Target, an isochorismatase-like domain-containing protein from Flammeovirgaceae: MKKALIIIDVQNDYFEGGIYPQFNTTAIVEPTIKAIEKAKQEGILIVFIKHEAPEGFLVKGTEGSEIHADLQPYLKDGVIVTKTFANSFKETNLEAVLEENNVTDLIITGIMTQNCVTHTAISQESEKYNVTVVGNACTAPNEMVHNVALVALTERVTVINSIEDYK

Starting nanobody: QVKLQESGGGLVQPGESLTLSCAVSVRIDSLRGVGWYRQAPGKQREMVASINRDGYTRYLDSVKGRFTVSRDNTKNTVKLQMNSLKPEDTAIYYCNAAAEEFFQLSNYWGQGTQVTVSS

Here is the predicted structure of the unmutated complex.
Amino acid sequence: MKKALIIIDVQNDYFEGGIYPQFNTTAIVEPTIKAIEKAKQEGILIVFIKHEAPEGFLVKGTEGSEIHADLQPYLKDGVIVTKTFANSFKETNLEAVLEENNVTDLIITGIMTQNCVTHTAISQESEKYNVTVVGNACTAPNEMVHNVALVALTERVTVINSIEDYK
Amino acid sequence: QVKLQESGGGLVQPGESLTLSCAVSVRIDSLRGVGWYRQAPGKQREMVASINRDGYTRYLDSVKGRFTVSRDNTKNTVKLQMNSLKPEDTAIYYCNAAAEEFFQLSNYWGQGTQVTVSS
């Protein structure tokens, strides 16, 4: 079995000082780094998804679209895939990267739980993978939205509280 | 619905200043961000300056130090002070607002105001 850690949209506009700060954003950084460190130890493919929008927030070429500073040291340990749609597969090379690495299992983290995380996790392209979402490494505009999105995901994919629970 | 109305454009000489103003139909502190984009003939629209709800500003590199974005929450206006204008600043300038709707962001635009810097 070959695994990939998919880290979705952990970018400055979702943090303090950005256009659209999310619920409890500081608290997802440590679990995200834990997942990265586990992936490095176990030879799990690391994929950083970077969303680039033409307007609003996460605008291409702005500080708001840059990946969070605490993740910057880890970018060399993975592959960056840039997207413009919520579904990380849509019009990107993500599927090609996963197939080239013989990936069968996806571990999904990131922002926003109800949007890009969900759209990727339940996409048609992800149906051929065993998908796990790591709840404490995801966030949304508020706690209720986050929790409702996680519950909805359990009907379609595996949802775990933290990377330590991944089997 | 967020309605935006720009004013203050015009024809100026290089090195001169202009102030653009944008009237916003809702409280600016209810928006996630407001700002200015521009589109020159034959070019794509580009972000010029923005200010988020907390007051943090961002600028296109080519206008840093010359342009200043600001807001007045009591008058519901967003302004762009443009100093040391150059012919390459010639464009239609659009006011933009990012509003949170259904836990996503929607963008709203004004009609645009022309700024022409003579060459």
């Amino acid at each position: 079995m070959k695994k990939a850690l998919i880290i979705i949209d952990v970018q400055n506009d979702y943090f303090e000082g950005g256009i659209y700060p999310q619920f409890n954003t500081t608290a997802i950084v440590e679990p995200t780094i834990k997942a990265i460190e586990k992936a490095k130890q176990e030879g799990i493919l690391i994929v950083f998804i970077k969303h680039e929008a033409p307007e609003g927030f996460l605008v291409k070429g702005t500080e708001g679209s840059e990946i969070h500073a605490d993740l910057q040291p880890y970018l060399k340990d993975g592959v960056i895939v840039t997207k413009t749609f919520a579904n990380s597969f849509k019009e990107t090379n993500l599927e090609a990267v996963l197939e080239e690495n013989n990936v069968t299992d996806l571990i999904i983290t990131g922002i926003m739980t109800q949007n890009c995380v969900t759209h990727t996790a339940i996409s048609q392209e992800s149906e051929k993978y065993n998908v796990t979402v790591v709840g404490n490494a995801c966030t949304a505009p508020n706690e209720m939205v986050h929790n409702v999105a996680l519950v909805a995901l359990t009907e379609r994919v595996t949802v775990i509280n933290s990377i330590e629970d991944y089997k | 619905q967020v309605k935006l109305q720009e004013s203050g454009g015009g024809l100026v000489q290089p090195g001169e200043s202009l102030t653009l103003s944008c009237a916003v139909s809702v409280r600016i502190d209810s928006l996630r961000g407001v700002g200015w984009y521009r589109q020159a003939p034959g070019k794509q629209r580009e972000m010029v300056a923005s200010i988020n709800r907390d007051g943090y500003t961002r600028y296109l590199d080519s206008v840093k130090g010359r342009f200043t974005v600001s807001r007045d929450n009591t008058k519901n206006t967003v302004k762009l002070q443009m100093n040391s204008l150059k012919p390459e600043d010639t464009a239609i300038y659009y006011c933009n607002a990012a509003a949170e709707e259904f836990f996503q962001l929607s963008n709203y635009w004004g009609q645009g105001t022309q700024v022409t810097v003579s060459s």

The site is mostly loops. The binder's CDR2 meets target G17, G18 and I19, while CDR1 and CDR3 share target Y20. CDR3 also reaches target F57, Q114, P141 and V145, and the framework lies against target E55 and G56.

All structures and outcomes here are computed, and none has been checked by experiment. Numbering is sequential along each chain, rather than by an antibody scheme. Each mutant alters the template, the best binder so far.

## Mutant 1

The changes are R to K at position 32 and L to F at 105. Both old residues touch target Y20, and the leucine also meets target F57. Predicted affinity decreases sharply, and no reliable complex emerges. Phenylalanine may crowd these aromatic neighbors, though the lysine could also be responsible.

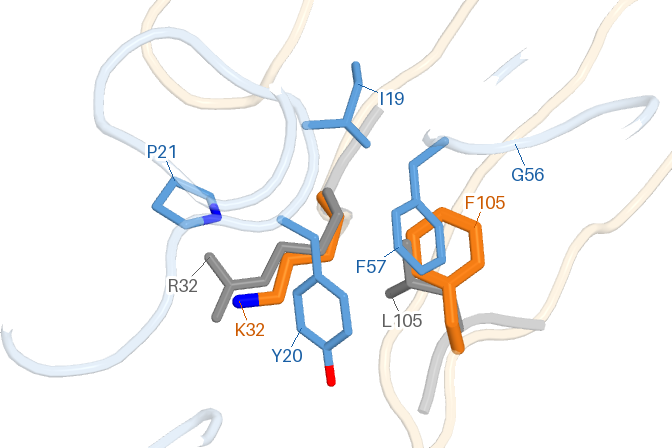
R to K at 32 and L to F at 105 near target Y20 and F57, with old side chains gray, new ones orange and target residues blue. Throughout, dashed lines are the polar contacts of just the one model drawn; some don't hold up in repeat predictions, and the text doesn't count them.

## Mutant 2

Y to G at position 56 removes a ring resting on target G17, and Q to L at 104 replaces a residue grazing target Y20 and N115. Predicted affinity is essentially unchanged, so the template stays. Leucine settles against target N115, but glycine makes no lasting contact and binder N52 loses target G18. Gain and loss may cancel.

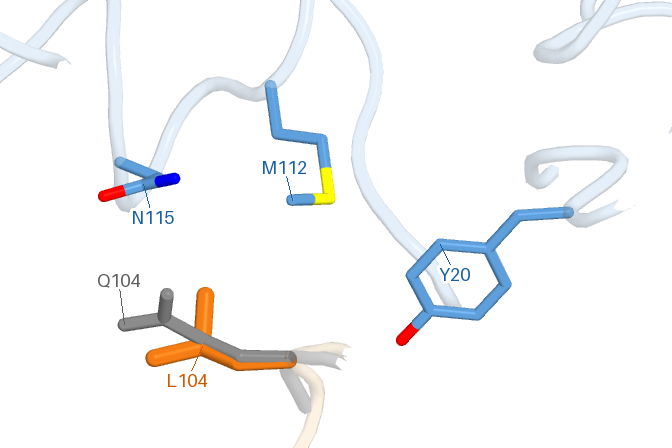
Q to L at 104 near target Y20 and N115.

## Mutant 3

E to W at position 100 replaces a hydrogen-bond partner of target Y20, and N to R at 107 replaces a neighbor of target E55. The pair is computed to be strongly unfavorable. The binder cannot be placed with confidence, perhaps because both replacements need more room.

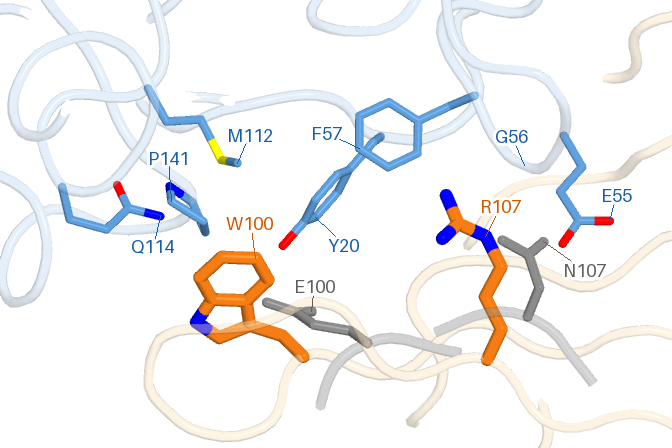
E to W at 100 and N to R at 107 near target Y20 and E55.

## Mutant 4

Y to N at position 56 comes with R to Y at 58. The old tyrosine rests on target G17, and the arginine forms a salt bridge with target D13. Predicted affinity increases, and this becomes the template. Binder N56 hydrogen-bonds to the backbone of target G17, while binder Y58 and M47 meet target T62 and V59, respectively. Glycine leaves its backbone accessible, which probably suits a small amide partner.

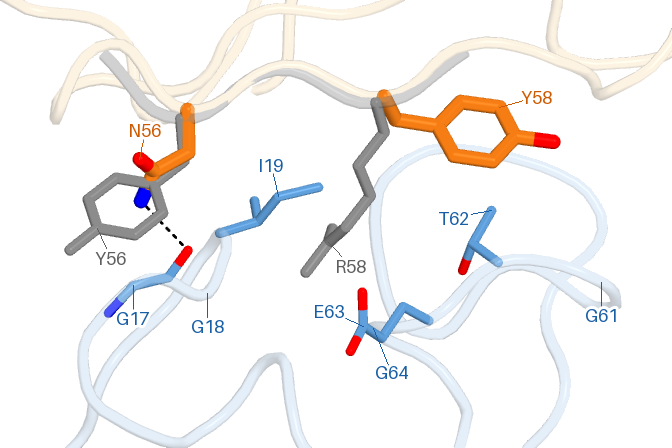
Y to N at 56 and R to Y at 58 near target G17 and T62.

## Mutant 5

This mutant combines R to A at position 32, Y to L at 58, E to L at 100 and L to F at 105. The tyrosine touches target T62, and the other three touch target Y20. Predicted affinity is far lower, with no dependable placement. Disturbing so many partners of one residue is a plausible cause.

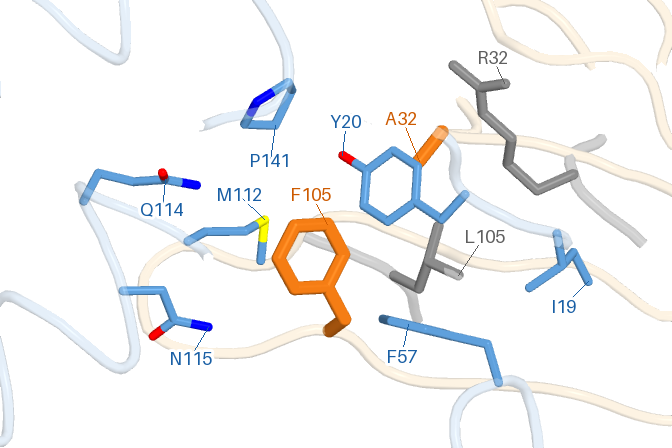
R to A at 32 and L to F at 105 near target Y20 and F57.

## Mutant 6

The changes are N to H at position 56, Y to R at 58, F to Y at 103 and L to I at 105. The old residues' target partners include G17, T62, P141 and F57, respectively. Predicted affinity holds about level, and the template is kept. Arginine restores the salt bridge to target D13, perhaps offsetting the hydrogen bond lost at position 56. The two conservative CDR3 changes preserve their contacts.

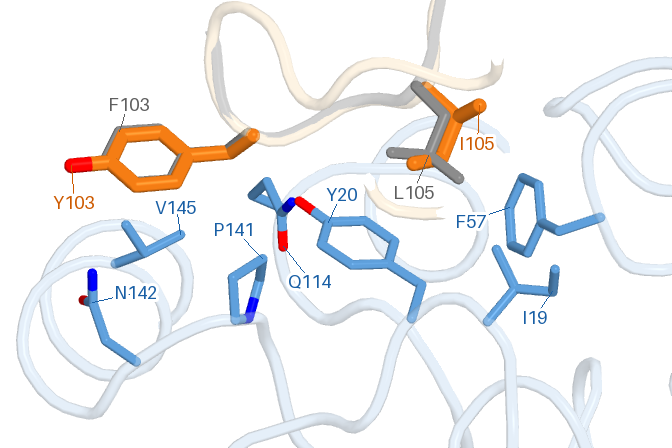
F to Y at 103 and L to I at 105 near target Y20, F57 and P141.

## Mutant 7

R to Q at position 32 and Y to S at 58 replace residues lying against target Y20 and T62. Predicted affinity decreases. Glutamine still reaches its partner, whereas serine has no stable contact, suggesting that it is too short.

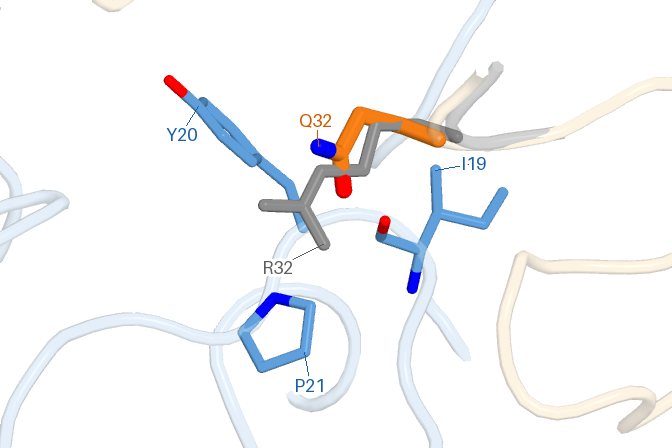
R to Q at 32 near target I19 and Y20.

## Mutant 8

N to I at position 52 replaces an amide bonded to the backbone of target G17 and G18. D to S at 54 alters a residue just brushing target G17. The combination is computed to be unfavorable. Isoleucine rests on target G18 and I19, but its side chain cannot hydrogen-bond. Contacts with target V59 and T62 also vanish, so the amide may help position this face of the binder.

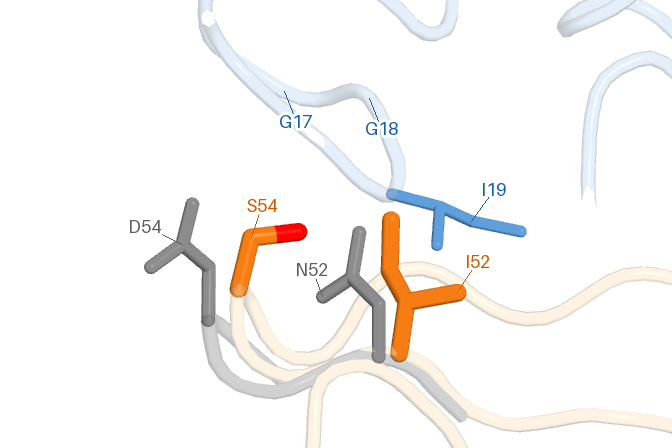
N to I at 52 and D to S at 54 near target G17, G18 and I19.

## Mutant 9

Y to L at position 58 and F to Y at 103 replace rings touching target T62 and target P141 and V145, respectively. Predicted affinity is lower. Binder Y103 keeps its position's contacts, but leucine hardly reaches target T62 and binder M47 leaves target V59. Position 58 is the likelier cause.

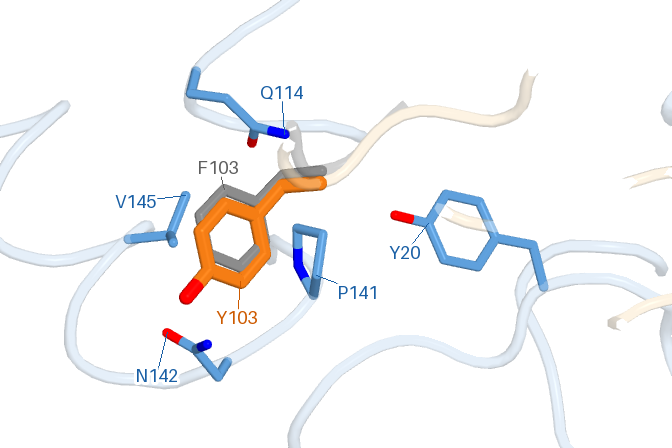
F to Y at 103 near target P141 and V145.

## Mutant 10

Here R to N at position 32 joins D to A at 54, Q to L at 104 and L to I at 105. The old residues at 32 and 105 lean on target Y20, while those at 54 and 104 skim target G17 and N115. Predicted affinity is higher, and all four changes carry forward. Binder N32 touches target I19 and hydrogen-bonds to its backbone, and binder L104 sits against target N115. These additions probably explain the gain, since contacts at the other two positions stay the same.

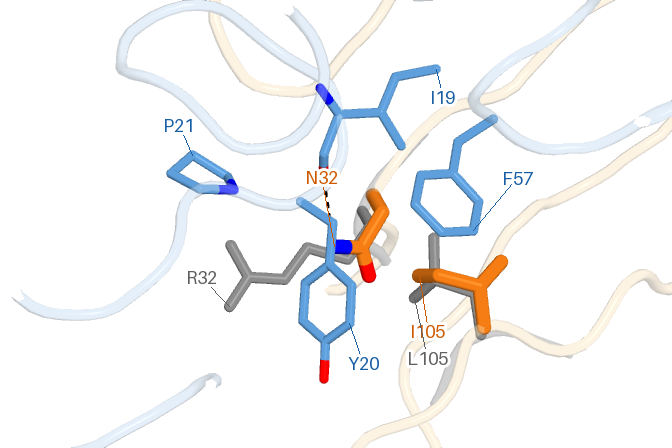
R to N at 32 and L to I at 105 near target I19, Y20 and F57.

## Mutant 11

The changes are N to Q at position 32, A to K at 54, Y to L at 58 and L to A at 104. The old residues adjoin target I19, G17, T62 and N115, respectively. Predicted affinity decreases steeply, leaving no trustworthy complex. A longer amide may miss the backbone, while smaller side chains may give up packing.

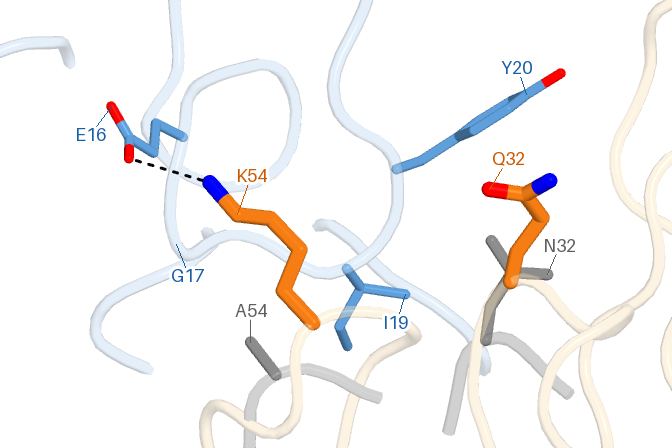
N to Q at 32 and A to K at 54 near target G17 and I19.

## Mutant 12

CDR3 receives E to Y at position 100, F to Y at 103, L to G at 104 and I to V at 105. The old residues cover target Y20, F57, N115 and P141, among others. This set is computed to be highly unfavorable. Without a reliable structure, contacts cannot identify the cause.

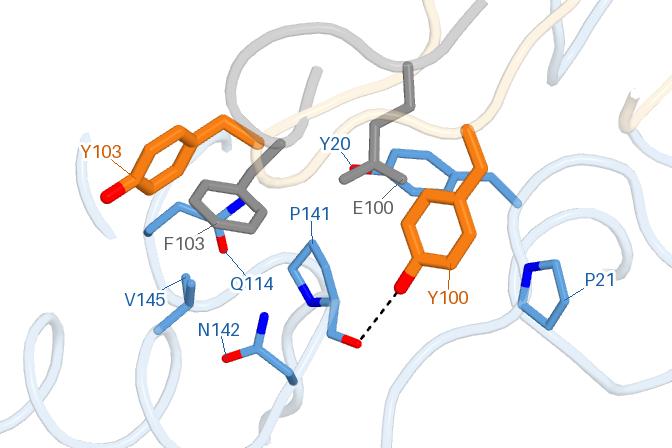
E to Y at 100 and F to Y at 103 near target Y20 and P141.

## Mutant 13

G to A at position 33 accompanies A to L at 98. The glycine has no stable partner, and the old alanine touches target G56. Predicted affinity increases, making this the template. Both new side chains meet target I19, and leucine retains target G56, although binder N107 loses its contacts. Covering the hydrophobic isoleucine likely outweighs that loss.

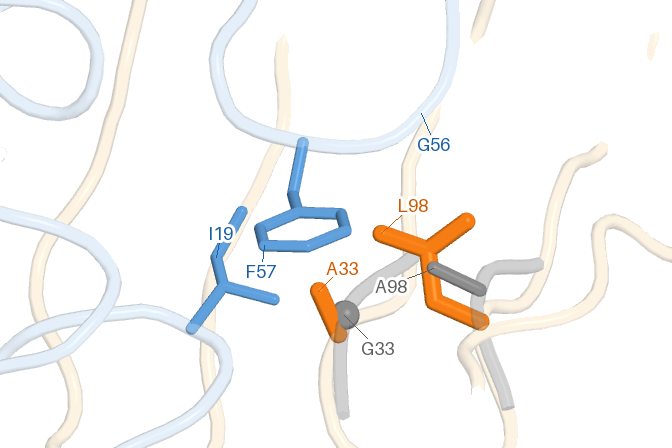
G to A at 33 and A to L at 98 near target I19 and G56.

## Mutant 14

Y to F at position 58 alters the ring on target T62, and F to I at 103 replaces the ring on target P141 and V145. Predicted affinity is lower. Binder F58 keeps its contact, but binder I103 loses target V145 and a backbone hydrogen bond to target Q114. The bond from binder E100 to target Y20 also disappears. Isoleucine may be too short to seat the loop.

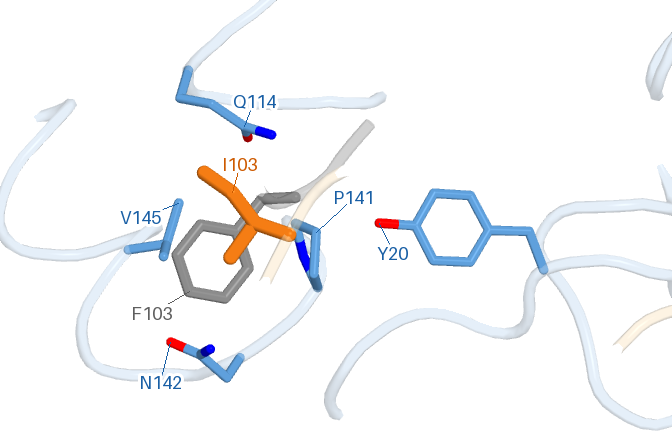
F to I at 103 near target Q114, P141 and V145.

## Mutant 15

L to N at position 98 changes a partner of target I19 and G56, and E to Q at 100 changes a partner of target Y20. Predicted affinity decreases greatly. Glutamine preserves its contacts, but asparagine only grazes the target, and binder N32 and F103 each lose a hydrogen bond. Lost hydrophobic packing is a likely cause, though the missing charge may matter too.

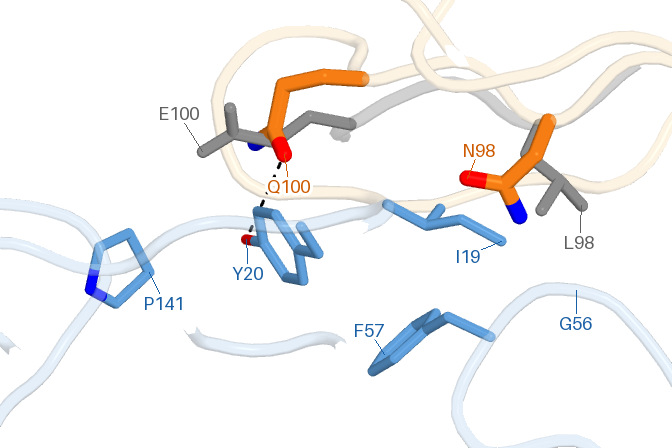
L to N at 98 and E to Q at 100 near target I19, Y20 and G56.

## Mutant 16

This mutant has N to I at position 32, A to P at 54, N to E at 56 and E to R at 100. The alanine touches target G17, and the others hydrogen-bond to target I19, G17 and Y20. Predicted affinity is much lower, and the binder's placement is uncertain. Replacing several hydrogen-bonding groups together could account for this.

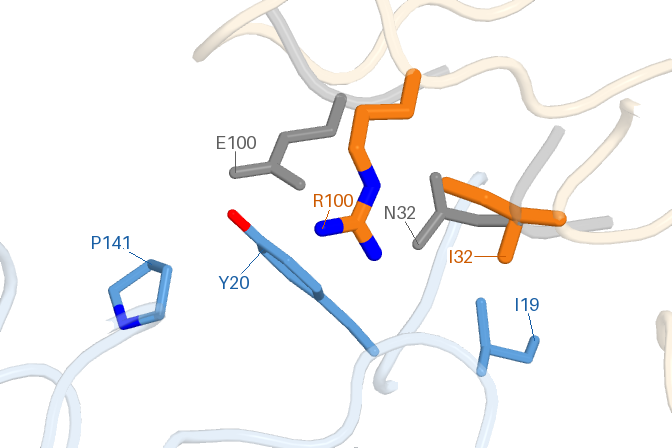
N to I at 32 and E to R at 100 near target I19 and Y20.

## Mutant 17

N to D at position 32 alters the amide bonded to target I19, and Y to M at 58 replaces the ring on target T62. The pair is computed to be very unfavorable, with no convincing complex. Aspartate's side chain cannot donate a hydrogen bond, which the target backbone may require, and flexible methionine may substitute poorly for a ring.

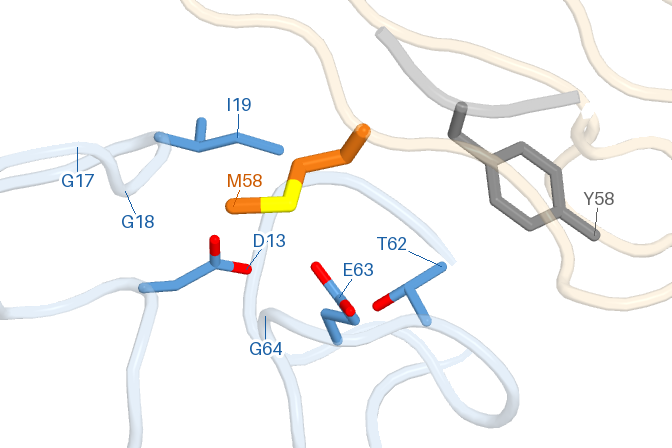
Y to M at 58 near target D13 and T62.

## The final design

Mutant 13 is the best overall, with predicted affinity far higher than at the start. It combines the changes from mutants 4, 10 and 13.

Final sequence: QVKLQESGGGLVQPGESLTLSCAVSVRIDSLNAVGWYRQAPGKQREMVASINRAGNTYYLDSVKGRFTVSRDNTKNTVKLQMNSLKPEDTAIYYCNALAEEFFLISNYWGQGTQVTVSS

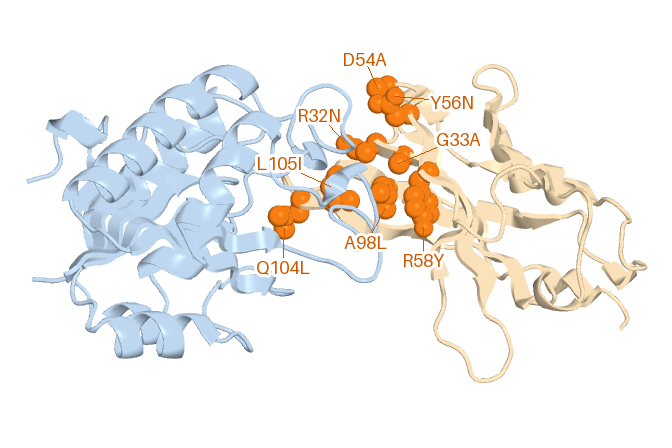
The final complex, with the target pale blue, the binder pale orange and side chains that differ from the start as orange spheres.

The predictions favor short amides at binder positions 32, 52 and 56, bonded to the backbone of target G17 and I19, with nonpolar binder A33 and L98 covering the side chain of target I19. In CDR3, they favor glutamate at 100 and isoleucine or leucine at 105 around target Y20, an aromatic ring at 103 spanning target P141 and V145, and leucine at 104 against target N115. Binder Y58 covers target T62, while framework Y37, R45 and W109 hold target E55.

The predictions argue against small or aliphatic residues at binder position 58, isoleucine at 52 or 103, asparagine at 98, phenylalanine at 105 and replacing the glutamate at 100. Because every mutant carries several changes, each of these preferences remains an inference.